# Nanobody variants against a Cupriavidus HPr domain-containing protein

The target is an HPr domain-containing protein from Cupriavidus.

Target sequence: MSSPHGLQGRRATRLTTTASQFECNIQLSSNDCAADAKNVSEVMRLSARAGLRLRIQASGPDESVALRVICALLTD

Starting nanobody, numbered sequentially along the chain: QLQLVESGGGLVQAGGSMRLSCAASGSSFSDFEGWHRQAPGKQRELVAAIVDDKLVYDDSVKGRFTISRDNTKNTVYLQMNSLKVEDTAVYYCARDDYSGEARFYWGQGTQVTVSS

Structure prediction before any mutation:
Amino acid sequence: MSSPHGLQGRRATRLTTTASQFECNIQLSSNDCAADAKNVSEVMRLSARAGLRLRIQASGPDESVALRVICALLTD
Amino acid sequence: QLQLVESGGGLVQAGGSMRLSCAASGSSFSDFEGWHRQAPGKQRELVAAIVDDKLVYDDSVKGRFTISRDNTKNTVYLQMNSLKVEDTAVYYCARDDYSGEARFYWGQGTQVTVSS
């Protein structure tokens, strides 16, 4: 899964705040970098190195709706 | 400081309808407004949300539940139709707010009980 949005600045904080409501683990990855979507420092570090595509993975009881919310947040 | 107050819950028979309201007091600048539910012995799950004006639904409620927003009242609604016993849960509204420091807020919850 990929997203055209960047994760810089206030978007990193908004993403992590929204992601924290979910029970599942949510990981963002691009190239050879990965971040816990609930950790603002990791998300900001990923955004500095992110390529053209951003992969979103969720694992846990609420993974399906969590993916939909995070994808919706990251899309213009 | 944002406060969220749910109302509209109660007892309803299967097949019936119910509308939940979530009124927000205080400043609000949100990307996420939604409803979670938690049934006894189960983990909390997202039911429906408005995410940057896009609608998200859990598959179990799609086609039966509708989320909407009234900006003039700063209120989010969940219209629940064709209710099933498995929809029985405490329903919590939830919202992020960025008018100050980013924070995620939860309501206190409203019980919805669907009897067969």
């Amino acid at each position: 899964m990929s997203s055209p949005h960047g994760l810089q600045g206030r978007r990193a904080t908004r993403l992590t705040t929204t992601a924290s409501q979910f029970e599942c683990n949510i990981q963002l990855s691009s190239n050879d970098c990965a971040a816990d979507a609930k950790n603002v420092s990791e998300v900001m570090r990923l955004s500095a190195r992110a390529g053209l595509r951003l992969r979103i993975q969720a694992s846990g009881p609420d993974e399906s709706v969590a993916l939909r919310v995070i994808c919706a947040l990251l899309t213009d | 400081q944002l406060q969220l107050v749910e109302s509209g819950g109660g007892l309803v028979q299967a097949g019936g309808s119910m509308r939940l309201s979530c009124a927000a007091s205080g400043s609000s600048f949100s990307d996420f407004e939604g409803w979670h539910r938690q049934a006894p012995g189960k983990q909390r799950e997202l039911v429906a949300a408005i995410v940057d004006d896009k609608l998200v639904y859990d598959d179990s409620v799609k086609g039966r539940f509708t989320i909407s927003r009234d900006n003039t009242k700063n209120t989010v609604y969940l219209q629940m139709n064709s209710l099933k016993v498995e929809d029985t849960a405490v329903y919590y509204c939830a919202r992020d707010d960025y008018s100050g420091e980013a924070r995620f807020y939860w309501g206190q919850g409203t019980q919805v009980t669907v009897s067969s």

All structures and outcomes here come from comparing computed models of the interface, and none is measured.

## 1. D52N/Y98D

In the starting binder, D52 in CDR2 has no stable contact with the target. Y98 in CDR3 lies against target R14 and T17 and hydrogen-bonds to the R14 backbone. The D52N/Y98D mutant is expected to bind more strongly than the start, and it becomes the parent.

N52 hydrogen-bonds to the backbone of target L73. D98 forms salt bridges with target R10 and R14, and binder D96 trades a hydrogen bond to target T18 for a salt bridge with R14. Charge pairing and the new CDR2 bond may both help, but their effects cannot be separated.

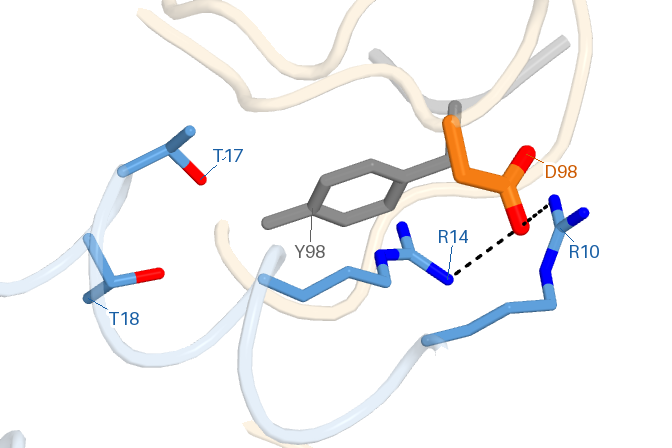
Y98D with target R10, R14, T17 and T18, showing the old side chain in gray, the new one in orange and target residues in blue. Only one of the repeated predictions is pictured each time, with dashes for its possible hydrogen bonds; the discussion ignores those that don't recur across predictions.

## 2. F32Y

Binder F32 in CDR1 rests against target T18, Q21 and V69. With F32Y, the binder is a stronger predicted hit than the parent, and the substitution is carried forward.

Y32 keeps target T18 and V69 but leaves Q21. Binder H36 also loses its hold on Q21, and binder D31 no longer touches target L73. These changes are all losses, so the contacts do not explain the gain.

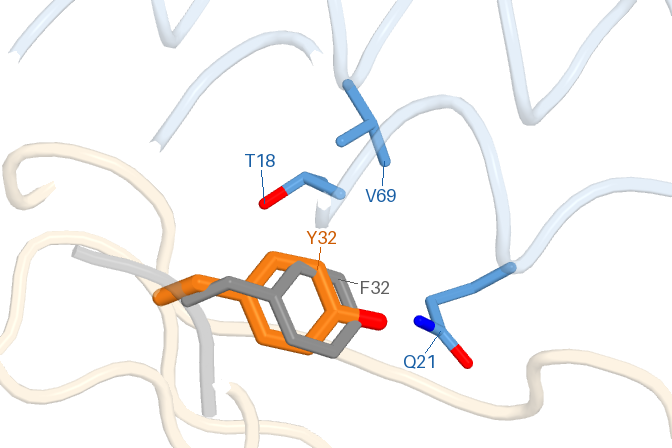
F32Y with target T18, Q21 and V69.

## 3. D98I

In this parent, binder D98 lies against target R14 and forms a salt bridge with it, while its backbone hydrogen-bonds to target R10. The computed verdict on D98I is detrimental, so the parent stays.

I98 retains only the nonpolar contact with R14. Binder D96 loses its salt bridge to the same arginine, and binder F104 comes away from target T18. In this background, the acid probably helps hold CDR3 against the positively charged helix.

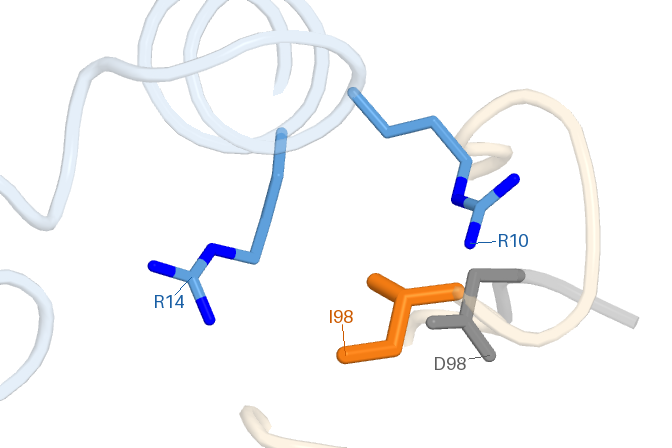
D98I beside target R10 and R14.

## 4. G100D/R103K

Both positions are in the binder's CDR3, where G100 hydrogen-bonds through its backbone to target R10 and R103 has no lasting contact. G100D/R103K leaves the nanobody an equally good binder by prediction, and the pair is not kept.

D100 only grazes target R10, and K103 only grazes target T17. The added acid forms no salt bridge, which suggests that placing a negative charge near an arginine is not enough.

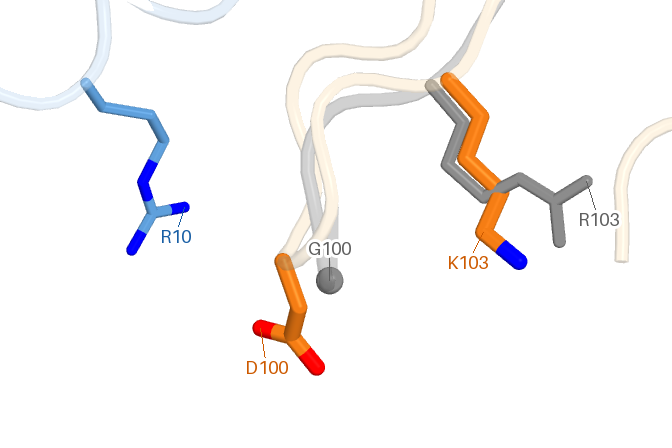
G100D/R103K with target R10.

## 5. Y32F/V51D

Binder Y32 touches target T18 and V69, and V51 in CDR2 sits against target V69, A72 and L73. The Y32F/V51D mutant loses a great deal of predicted affinity and is set aside.

The model cannot place this binder reliably, so there are no new contacts to read. V51D is the likelier cause, since it would bury a charge against a hydrophobic patch, whereas F32 is already accommodated in the starting design. This mutant does not isolate either substitution.

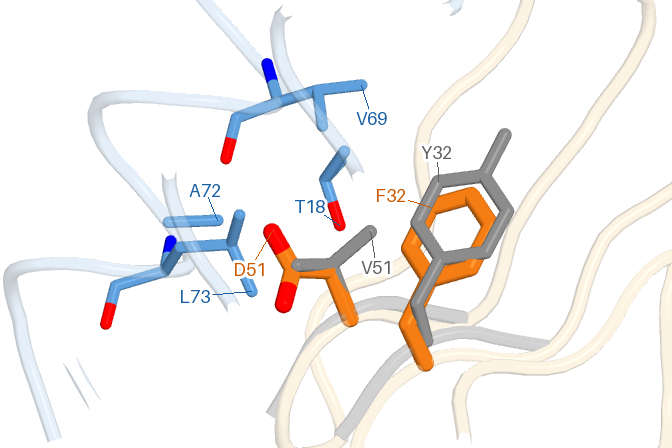
Y32F/V51D laid onto the parent's pose, with target T18, V69, A72 and L73.

## 6. S30W/V51G/E101W

Binder S30 in CDR1 brushes target R14, V51 covers target V69, A72 and L73, and E101 in CDR3 makes no consistent contact. In terms of predicted binding, S30W/V51G/E101W is a large step backward, and the parent is retained.

No dependable bound arrangement emerges. Glycine would strip away the side chain that fills the hydrophobic patch, and the bulky tryptophans may crowd the interface. Any of the three could contribute.

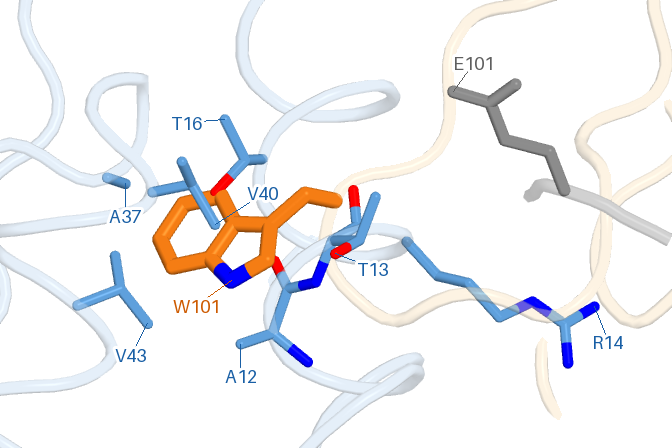
E101W laid onto the parent's pose, with nearby target residues including T13, R14, V40 and V43.

## 7. F29D

Binder F29 in CDR1 leans on target R14. The F29D mutant is predicted to show stronger binding than the parent, and it takes over as parent.

D29 forms a salt bridge with target R14 and also hydrogen-bonds to it through the binder backbone. An aromatic ring can lie along an arginine, but a carboxylate complements its charge, and that appears to be the better match at this position.

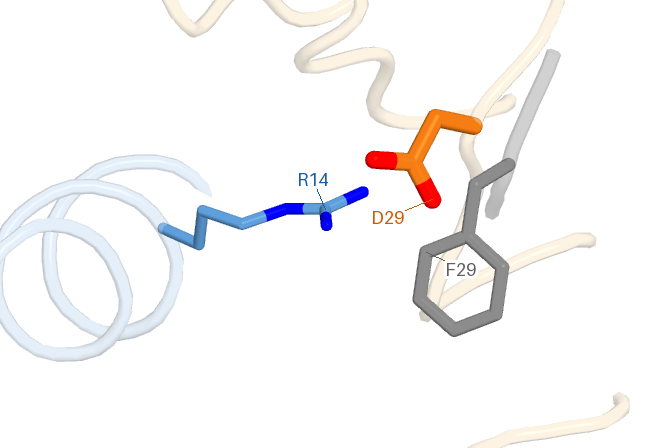
F29D next to target R14.

## 8. A102P

Binder A102 in CDR3 contacts target T13. With A102P, the binder is modelled as a hit comparable to the parent, which remains unchanged.

P102 keeps target T13 and extends to R10 and R14. Proline offers more nonpolar surface and restricts the backbone. The loop seems to accommodate it, although the wider contact brings no clear benefit in this background.

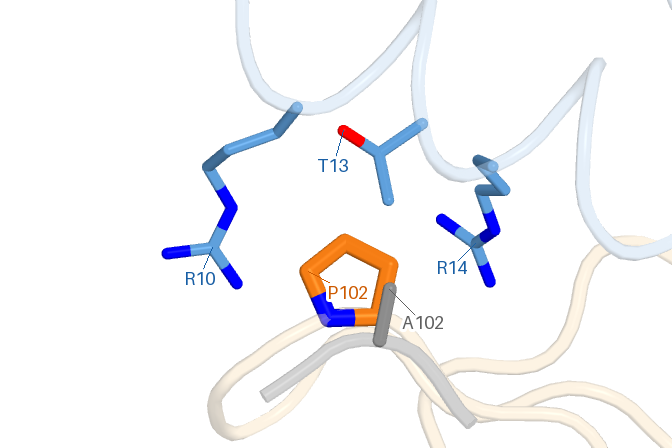
A102P with target R10, T13 and R14.

## 9. V56Y

Binder V56 in CDR2 is seated against target R68 and V69. The prediction for V56Y is strongly detrimental, and valine stays.

The mutant has no trustworthy docked structure. Valine lies directly on the target helix, so a plausible reading is that the much larger tyrosine has no room and forces the two surfaces apart.

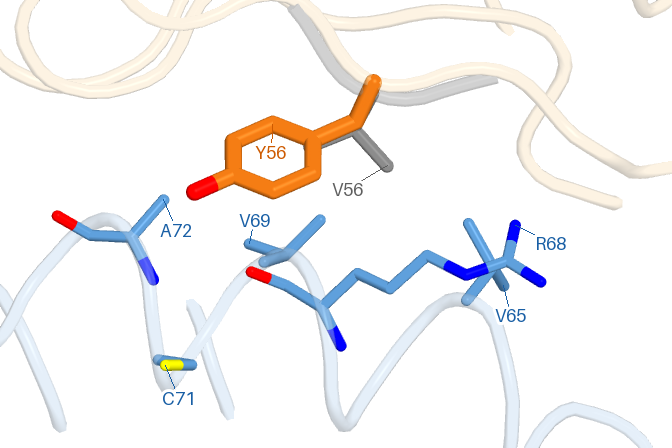
V56Y laid onto the parent's pose, with target V65, R68, V69, C71 and A72.

## 10. Y32F/D98E/R103Q

Binder Y32 touches target T18 and V69. D98 holds target R10 by a salt bridge and a backbone hydrogen bond and lies against R14, while R103 skims target T17. Y32F/D98E/R103Q leaves the nanobody a weaker binder in the model, and it is dropped.

F32 and binder H36 regain target Q21, and Q103 still skims T17. E98 keeps the backbone bond to R10 but pairs its charge with R14, while binder D96 loses its R14 salt bridge and F104 leaves target T18. The longer acid may unsettle CDR3, though the loss cannot be assigned to one substitution.

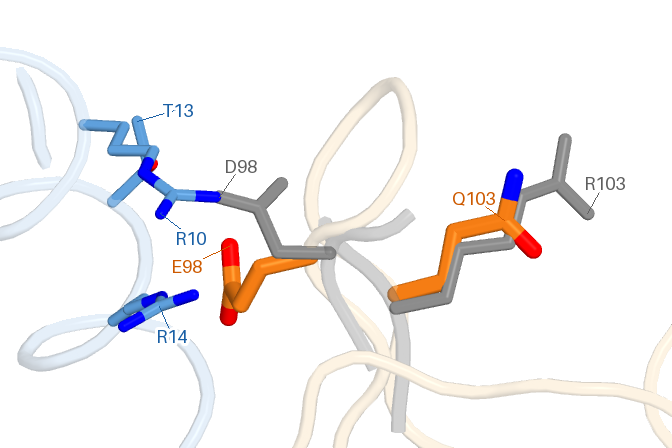
D98E and R103Q with target R10, T13 and R14.

## 11. D96R

Binder D96 in CDR3 forms a salt bridge with target R14. The D96R mutant keeps its predicted affinity and does not replace the parent.

R96 hydrogen-bonds to target T17, T18 and the backbone of R14, and it lies against R14 despite their like charges. Binder D98 loses its packing with R14, and G100 loses its bond to target R10. The new hydrogen bonds probably offset the repulsion and the lost contacts.

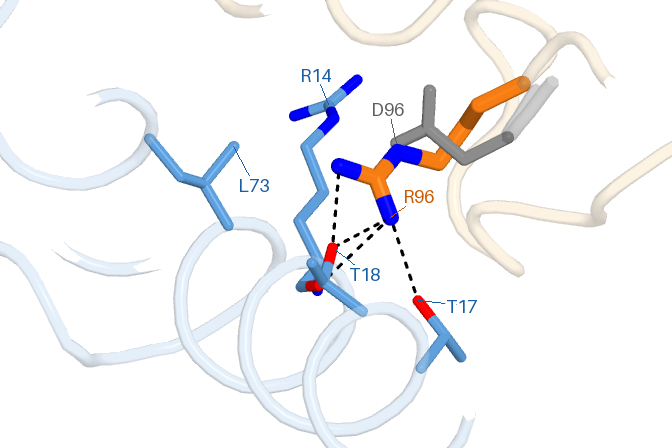
D96R among target R14, T17, T18 and L73.

## 12. Y57R

Binder Y57 in CDR2 hydrogen-bonds to target R68 through its backbone. For computed binding, Y57R is neither a gain nor a loss, and tyrosine is retained.

R57 makes the same backbone bond, and elsewhere binder D98 settles against target R10. Because position 57 engages the target through the main chain, the identity of its side chain likely matters little.

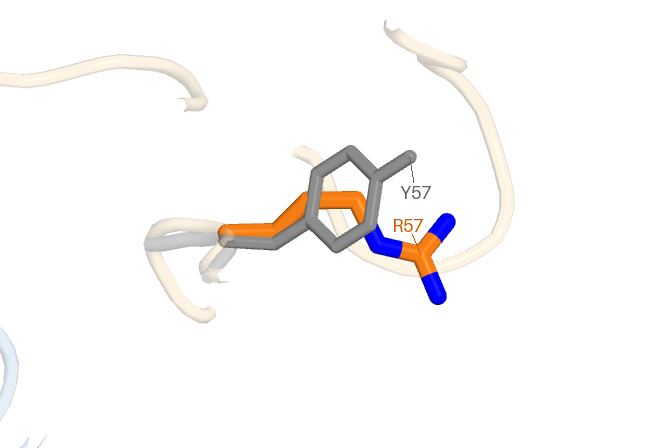
Y57R, with no target residue close enough to be drawn.

## 13. V51M

Binder V51 nestles against target V69, A72 and L73. The V51M mutant is expected to bind far more weakly than the parent and is not kept.

The model finds no convincing way to dock it. Methionine is hydrophobic but longer and unbranched, so shape seems to matter here as well as chemistry. This single substitution shows that position 51 is sensitive on its own, in keeping with the mutants carrying V51D and V51G.

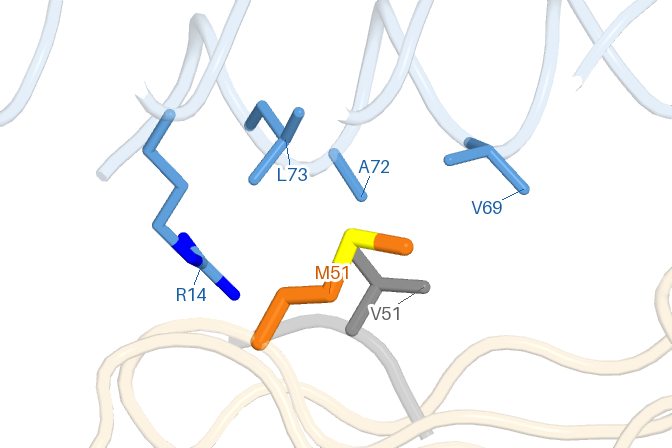
V51M with target R14, V69, A72 and L73.

## 14. D96I

The parent's D96 pairs its charge with target R14. With D96I, the binder is a much weaker predicted hit, so aspartate remains.

I96 makes only glancing contact with target T18, and nearby binder D98 loses its hold on both target R10 and R14. Since arginine is tolerated at 96, the need is probably for a polar side chain rather than a negative charge as such. The branched, nonpolar isoleucine may also distort the loop.

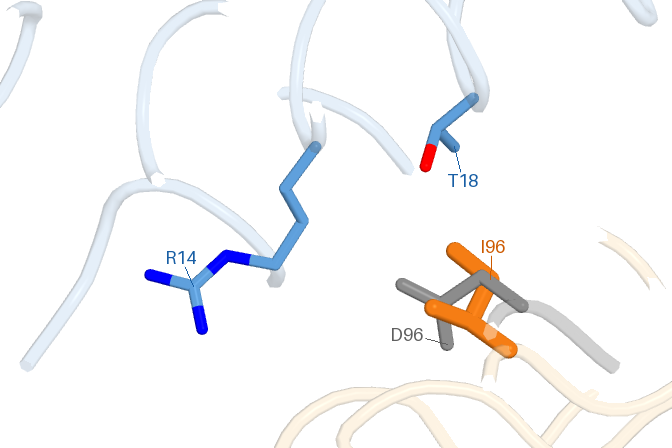
D96I near target R14 and T18.

## 15. Y32F/D98I/A102P

Binder Y32 touches target T18 and V69, D98 bonds to target R10 and lies against R14, and A102 contacts target T13. The computed verdict on Y32F/D98I/A102P is beneficial, and all three substitutions pass into the new parent.

F32 contacts target Q21 and V69, binder H36 recovers its hydrogen bond to Q21, and binder D31 regains target L73. I98 keeps the backbone bond to R10, and both I98 and P102 lie against R14, with P102 also on T13. The salt bridges from binder positions 96 and 98 are lost.

The separate results do not anticipate this: tyrosine is favored at 32 in mutant 2, D98I is unfavorable in mutant 3, and A102P is neutral in mutant 8. Proline may shape the loop to suit isoleucine, or D29, absent from mutant 3, may make the acid at 98 dispensable. The credit belongs to the combination.

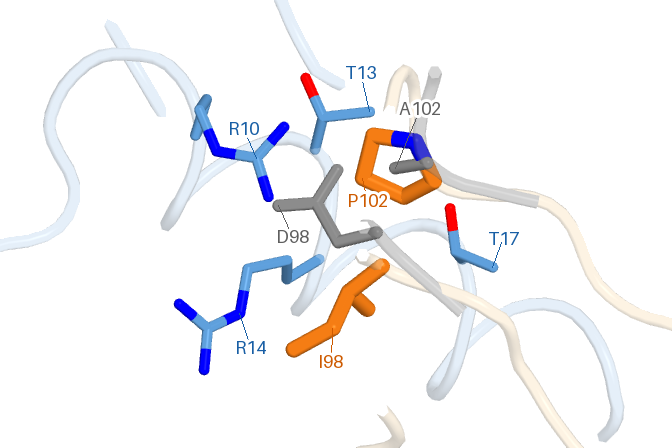
D98I and A102P with target R10, T13, R14 and T17.

## 16. P102L

Binder P102 rests on target T13 and R14. P102L leaves the nanobody a weaker predicted binder, and proline is kept.

L102 touches the same residues, while binder framework residue Q43 shifts from target P61 to E23. The contacts offer little explanation, but the loop carrying I98 may depend on proline's stiffness or compact size.

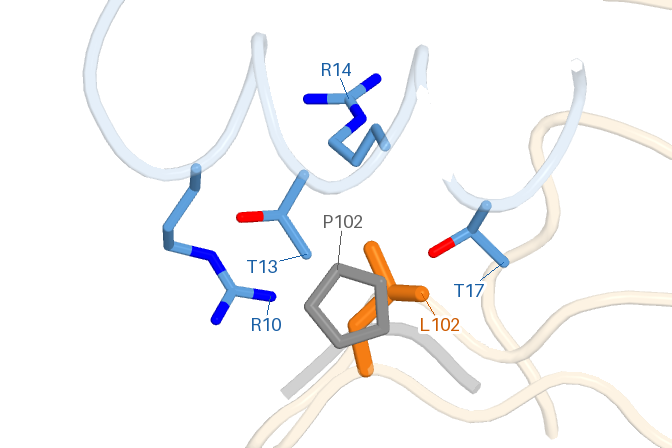
P102L with target R10, T13, R14 and T17.

## Best design and what the target wants

The best design is mutant 15, which carries F29D/D52N/Y98I/A102P relative to the start. It is predicted to bind far better than the start, and its interface is modelled with confidence.

Final sequence: QLQLVESGGGLVQAGGSMRLSCAASGSSDSDFEGWHRQAPGKQRELVAAIVNDKLVYDDSVKGRFTISRDNTKNTVYLQMNSLKVEDTAVYYCARDDISGEPRFYWGQGTQVTVSS

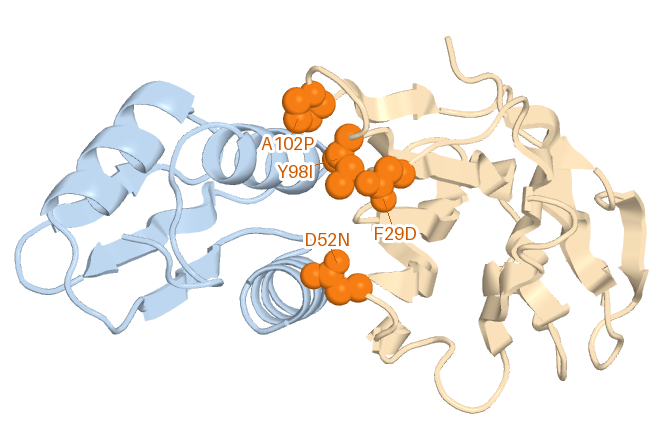
The whole final complex, with the target in pale blue, the binder in pale orange and side chains that differ from the start as orange spheres.

The predictions favor compact hydrophobic side chains on the target helix that carries R68, V69, A72 and L73. Valine suits binder positions 51 and 56, and every mutant that replaces either fares far worse. Around them, binder N52 and K54 hydrogen-bond to the target backbone and D59 pairs with target R68. Target Q21 is held by binder F32, H36, R44, F104 and W106, although the choice between phenylalanine and tyrosine at 32 may depend on the background.

At target R10 and R14, the predictions favor a mix of charge and packing. Binder D31 pairs with R14, aspartate is preferred to phenylalanine at 29, and the backbone at 98 and 100 bonds to R10. Position 98 does well with aspartate, or with isoleucine in the company of D29, F32 and P102. Position 96 is best kept polar.

The models argue against a longer, charged or absent side chain at binder position 51, a bulky ring at 56, isoleucine at 96 and leucine in place of P102. They also caution against judging CDR3 substitutions only one at a time, since one that is unfavorable alone can belong to a better combination.